Student: The target is the regulatory protein GntR HTH from Thermotogae. The site mixes hydrophobic side chains, positive charges and loops with exposed backbone, so a binder has to cover greasy surface without leaving polar groups unpaired. Ours is a nanobody, numbered sequentially along the chain rather than by an antibody scheme.

Target: MWFSVDFHSHVPVYIQIKENIKGMILKGKLKVGDYIPSIRALAKDLGVNVNTVARAYRELEQEGIIHAERGEGYVVKKSVEDEIKIETLEELRRIVKKLKSMGIQKEHIQSILDNEFSNGSN

Starting nanobody: EVQLVESGGGLVQPGGSLRLSCAASGFDFESYNMSWVRQAPGKGLEWVATIYVDNGDEDYVDSVKGRFTISRDNAKKSLYLQMNSLRAEDTAVYYCAKHAYFRRGYEYRGQGTLVTVSS

The two are predicted to dock like this:
Amino acid sequence: MWFSVDFHSHVPVYIQIKENIKGMILKGKLKVGDYIPSIRALAKDLGVNVNTVARAYRELEQEGIIHAERGEGYVVKKSVEDEIKIETLEELRRIVKKLKSMGIQKEHIQSILDNEFSNGSN
Amino acid sequence: EVQLVESGGGLVQPGGSLRLSCAASGFDFESYNMSWVRQAPGKGLEWVATIYVDNGDEDYVDSVKGRFTISRDNAKKSLYLQMNSLRAEDTAVYYCAKHAYFRRGYEYRGQGTLVTVSS
Repeated sequence: MWFSVDFHSHVPVYIQIKENIKGMILKGKLKVGDYIPSIRALAKDLGVNVNTVARAYRELEQEGIIHAERGEGYVVKKSVEDEIKIETLEELRRIVKKLKSMGIQKEHIQSILDNEFSNGSN
Repeated sequence: EVQLVESGGGLVQPGGSLRLSCAASGFDFESYNMSWVRQAPGKGLEWVATIYVDNGDEDYVDSVKGRFTISRDNAKKSLYLQMNSLRAEDTAVYYCAKHAYFRRGYEYRGQGTLVTVSS
């Protein structure tokens, strides 16, 4: 319900969970001080193993993005809008360079972009 | 619809014990962190205790540590607060509270149950 994961992707599910939570912060849907679901609640909603969500949360906590707060649960600690955008755009640049070196045409990359933006994804 | 119904309050002498209950319905009880909060006469809400879904950990405000025990029974959709060694300052209306997700604070609380500690 809150977001979905792609079980057929080469991207590990715990990374997809991390990226979705960071994306919600970037879009302003999730603000500093907001609660995120318990590990068990999110695992149930996504249909994934509890340990997968636990790993995602542990890594987000290590990055300082969330923290387990007494009396509250997991809480967003850090706005990362500009840092996330910058890091993500640099990763895209690296991927595009790799695709170019493999001989992939610009039109193919453009069709992928068009498809992703036309899906209305959050 | 979400409902939280507290019970078990009453009049008790200092040093006495009470067990509060909260019957929950209308949501997936086992998936949410739950808290007890209280409001003494003329005061704001005070957090008392939380029981977490993950690992079943518990947290308490310092003034009740060692005296109060929060627990839950997911099969019965019920939250409990065992209160021992009660003091006059524990006099309050006690509320069962469901934590919000993707917002700060509590999403729902019940009508409360009154605990009066008086000689």

Tutor: All the structures and binding outcomes we discuss come from computation, and none is a measurement.

Student: Is predicted binding gained or reduced with R104G, in the binder's CDR3?

Tutor: Reduced. R104 rests against target G33, and with glycine the model finds no dependable way to place the binder. Glycine removes the side chain and frees the backbone, and either could unsettle the loop. The starting sequence remains our working design.

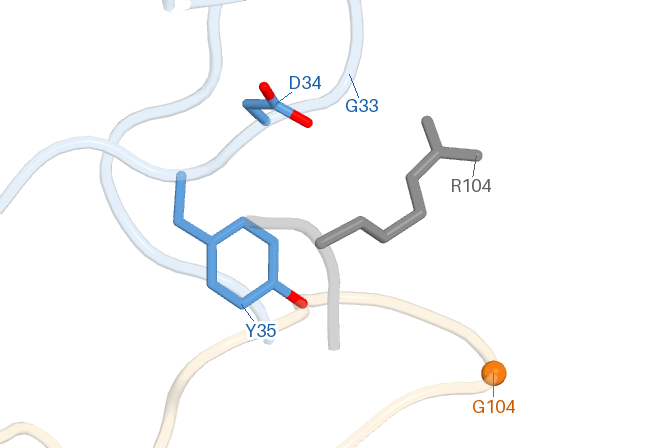
R104G is laid onto the earlier design's pose, with the old side chain in gray, the new residue in orange and target G33, D34 and Y35 in blue. These views use one predicted model apiece and draw its polar contacts as dashes; the text goes by what most predictions agree on, which may be fewer bonds.

Student: How would you categorise A100W, also in CDR3: affinity-enhancing, affinity-reducing or neutral?

Tutor: Affinity-reducing, by prediction. A100 only grazes target Y35, and the mutant has no reliable bound structure. There may be too little room here for tryptophan's double ring, so alanine stays.

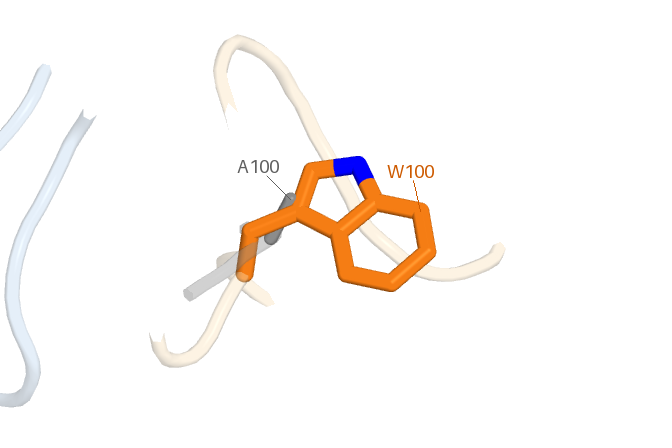
A100W is shown with no target residue near enough to draw.

Student: Does R103W, in the same loop, make a better or a worse binder?

Tutor: A worse one, the model says. R103 forms a backbone-to-backbone hydrogen bond with target Y35, while the mutant's placement is uncertain. Tryptophan has the same backbone groups, so perhaps its bulk or the lost charge disturbs the pairing indirectly.

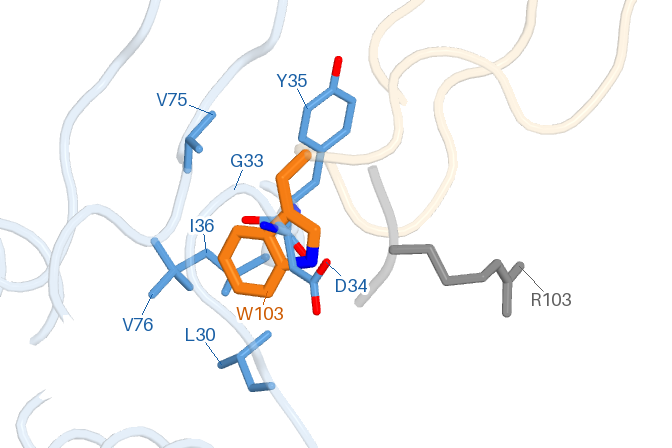
R103W is overlaid on the earlier pose, near target residues including G33, D34, Y35 and V75.

Student: Is Y101Q predicted to improve on the working design?

Tutor: No, it is a step backward. Y101 in CDR3 lies against target W2, I36, P37 and A41, and hydrogen bonds to the backbone of S38. No convincing complex emerges with glutamine, which can form hydrogen bonds but probably cannot replace a broad ring on this mostly nonpolar surface.

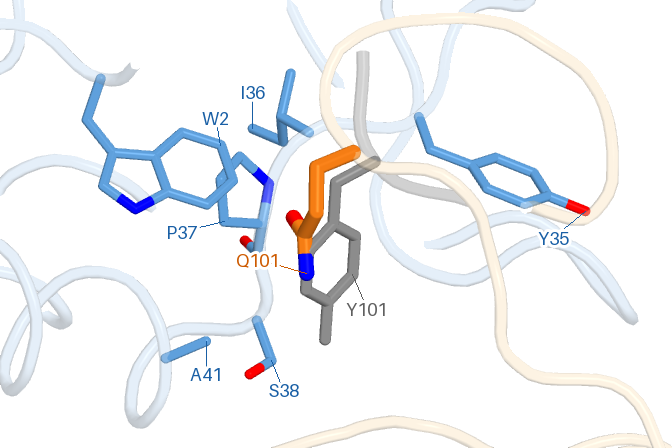
Y101Q is shown with target W2, Y35, I36, P37, S38 and A41.

Student: What do you predict E107D does to target engagement?

Tutor: It probably strengthens it, and this mutant becomes the working design. Neither glutamate nor aspartate at this CDR3 position keeps a steady contact with the target, so the contacts don't explain the predicted gain. The same charge on a shorter side chain might influence how the loop sits.

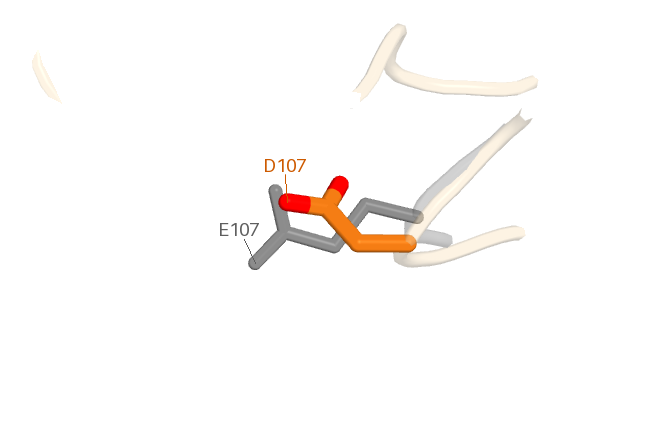
E107D is shown with no target residue within drawing range.

Student: With D107 in place, is binding gained or reduced by F102L?

Tutor: Greatly reduced, in the prediction. F102 in CDR3 nestles among target W2, M24, L30, I36 and P37, and its backbone pairs with that of Y35. The leucine mutant cannot be placed reliably. Leucine is hydrophobic too, which suggests that this patch needs the size or flat shape of the ring.

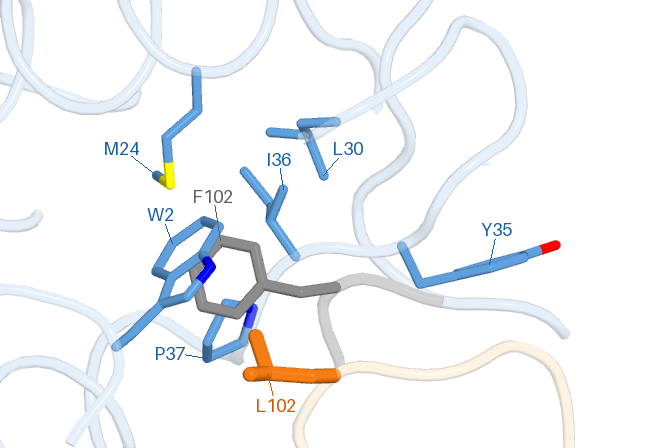
F102L is shown among target W2, M24, L30, Y35, I36 and P37.

Student: Is R104T expected to enhance affinity, reduce it or leave it alone?

Tutor: To reduce it sharply. In the working design, R104 touches target G33 and makes a backbone hydrogen bond to D34. Threonine, like glycine, leaves the complex unresolved. Both lack arginine's reach and positive charge, which may matter beside the acidic D34.

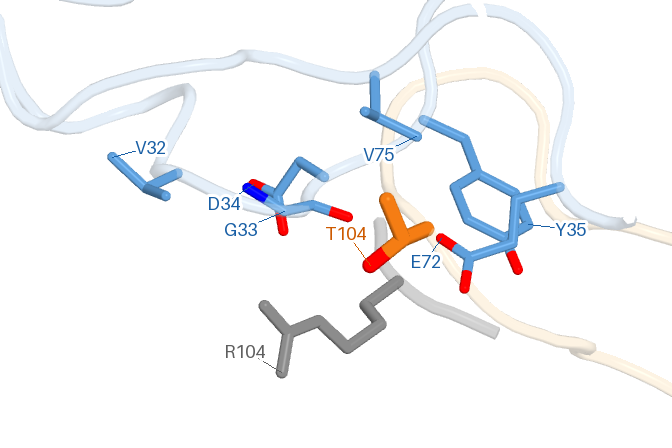
R104T is overlaid on the earlier pose, with target V32, G33, D34, Y35, E72 and V75.

Student: Does D54M, in CDR2, give a better or a worse binder?

Tutor: A far worse one, as modelled. D54 sits against target S38 and I39 and hydrogen bonds to the backbone of I39 and R40. These begin a helix, where free backbone NH groups suit a carboxylate. Methionine offers nothing comparable, which may be why the mutant has no settled binding position.

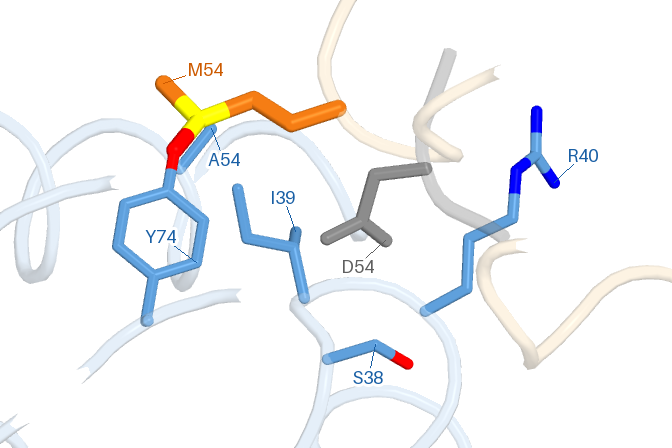
D54M is shown with target S38, I39, R40, A54 and Y74.

Student: Is Y52T, also in CDR2, a predicted improvement?

Tutor: No, a large step backward. Y52 hydrogen bonds to the backbone of target G71 and lies over G73, whereas the mutant yields no trustworthy complex. Glycines leave a loop's backbone open to a flat ring. Threonine keeps a hydroxyl but is probably too short to reach.

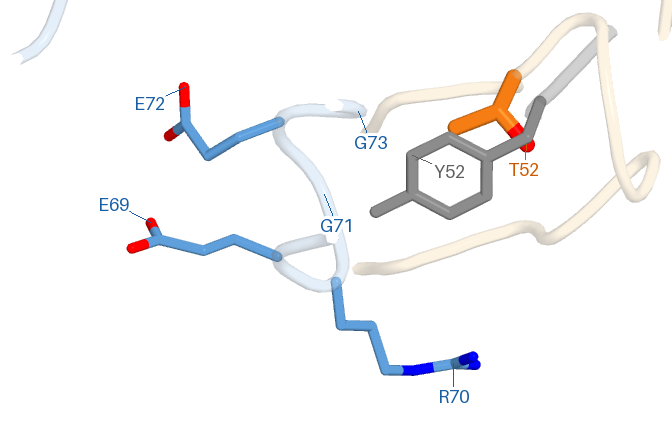
Y52T is shown beside target E69, R70, G71, E72 and G73.

Student: What is the expected consequence of A100G for engagement?

Tutor: Probably much weaker engagement. The model loses a clear bound arrangement, which alanine's faint contact with target Y35 hardly explains. Since tryptophan also does worse, I infer that the position needs something small that still restrains the CDR3 backbone.

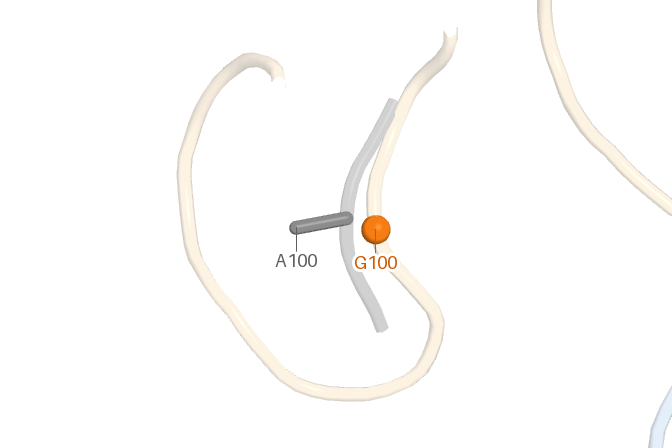
A100G is overlaid on the earlier pose, with no target residue close enough to draw.

Student: Is binding gained or reduced with R103K?

Tutor: Gained, according to the model, so K103 joins D107 in the working design. Lysine keeps the same backbone hydrogen bond with target Y35, so the contacts don't account for the difference. Taken with R103W, it suggests that a slender, flexible, positive side chain suits this spot near target D34.

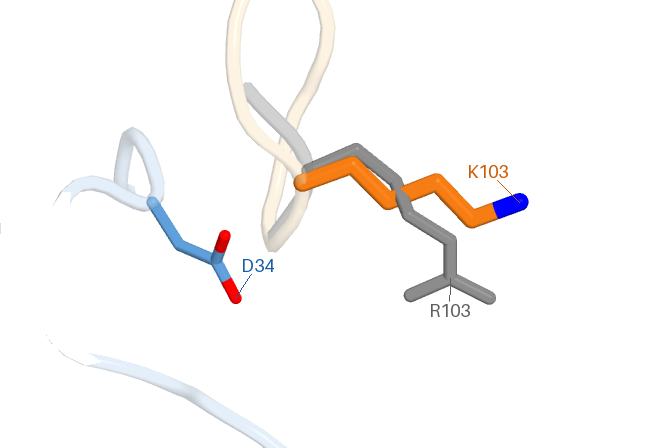
R103K is shown next to target D34.

Student: Would you class S35P, in CDR1, as enhancing, reducing or neutral for affinity?

Tutor: Strongly reducing, by prediction. Binder S35 only brushes target G71, yet the mutant has no credible docked position. Proline removes a backbone NH and restricts the chain, so the damage may lie in the nanobody's own fold.

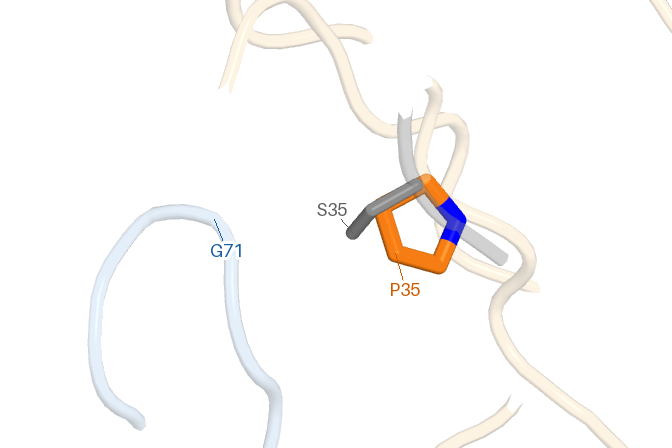
S35P is shown with target G71.

Student: Does V53A, in CDR2, turn this into a better or a worse binder?

Tutor: A better one, as computed, and the swap is carried forward. V53 presses against target S38 and R40, while alanine scarcely reaches them. Binder Y101 also gains packing against S38. Trimming the side chain may let its neighbours settle more closely onto the target.

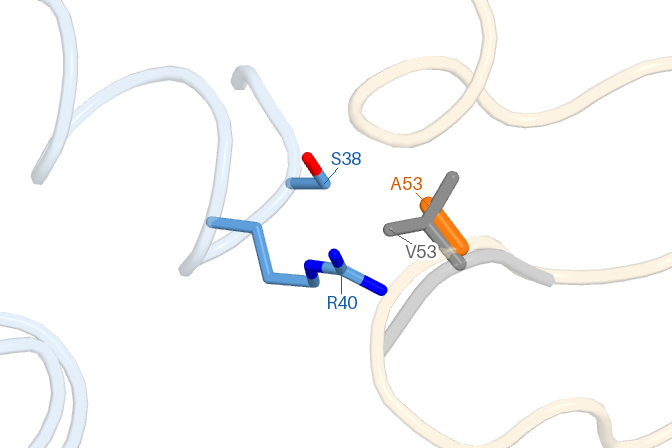
V53A is shown with target S38 and R40.

Student: Is D59S predicted to improve on that working design?

Tutor: No, it is a step backward, so D59 stays. This CDR2 aspartate lies against target R70 and hydrogen bonds to the backbone of G71. Serine keeps the bond but loses the R70 contact, and a new hydrogen bond from binder Y101 to target S38 does not make up for it. A negative charge near that arginine probably helps.

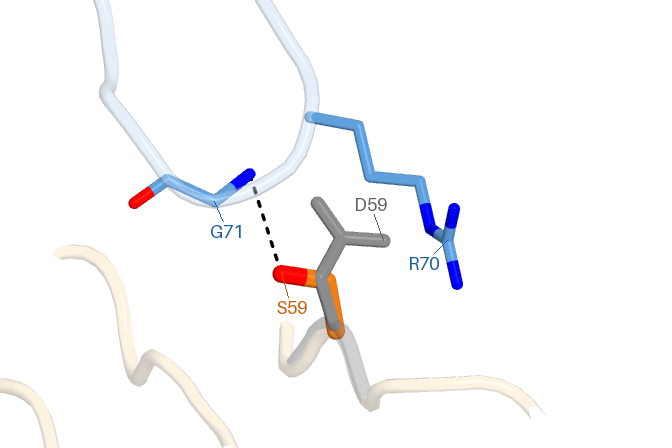
D59S is shown with target R70 and G71.

Student: What does the model predict for engagement with T50Q, in CDR2?

Tutor: Probably far weaker engagement. T50 fits against target G71 and hydrogen bonds to its backbone, and with glutamine the binder's placement becomes unreliable. Glutamine is also polar, but it may be too long for such a close approach.

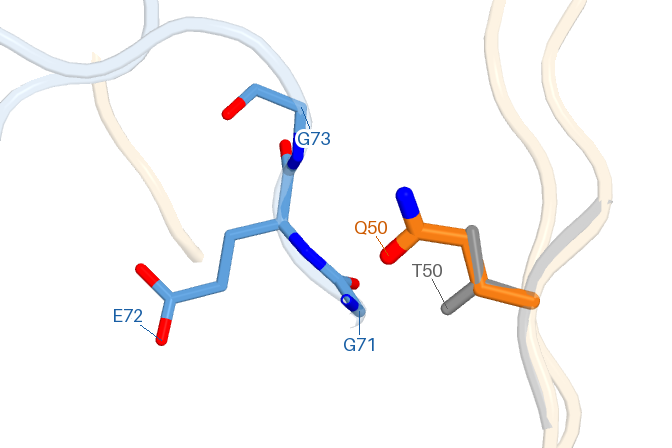
T50Q is overlaid on the earlier pose, with target G71, E72 and G73.

Student: Which design comes out best overall?

Tutor: The one carrying E107D, R103K and V53A. It is predicted to bind far better than the start, though confidence in its modelled interface is moderate.

Final nanobody: EVQLVESGGGLVQPGGSLRLSCAASGFDFESYNMSWVRQAPGKGLEWVATIYADNGDEDYVDSVKGRFTISRDNAKKSLYLQMNSLRAEDTAVYYCAKHAYFKRGYDYRGQGTLVTVSS

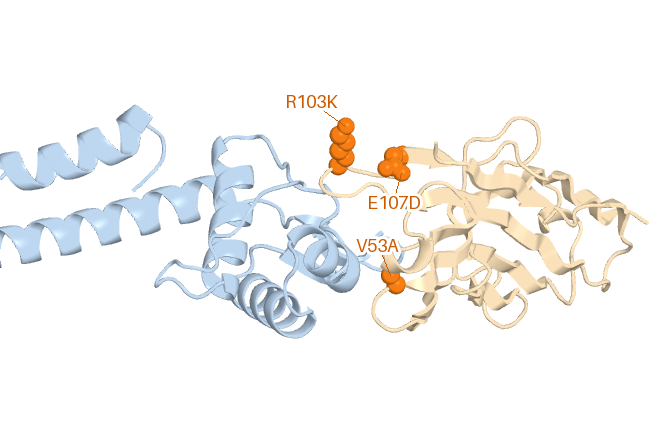
The whole final complex is shown with the target in pale blue, the binder in pale orange and the side chains changed by V53A, R103K and E107D as orange spheres.

Student: So what does this target want from a binder?

Tutor: The predictions favor aromatic rings at binder positions 101 and 102, over the hydrophobic patch around target W2 and P37, with the backbone of 102 and 103 paired to target Y35. They prefer lysine at 103 and arginine at 104. In CDR2, they favor side chains that bond to exposed target backbone: aspartate at 54 for the start of the helix, and threonine at 50 and tyrosine at 52 for G71.

Acidic binder residues meet the target's positive charges. Aspartate is preferred to serine at 59, beside target R70. The final model also has salt bridges from binder D28, E30 and D62 to target K44, R40 and R70 respectively, though no swap tests these.

Where contact is light or absent, the predictions favor alanine at 53 and 100 and aspartate at 107. They argue against replacing the interface rings with smaller side chains, shortening R104, or placing tryptophan at 100 or 103, glycine at 100 or proline at 35.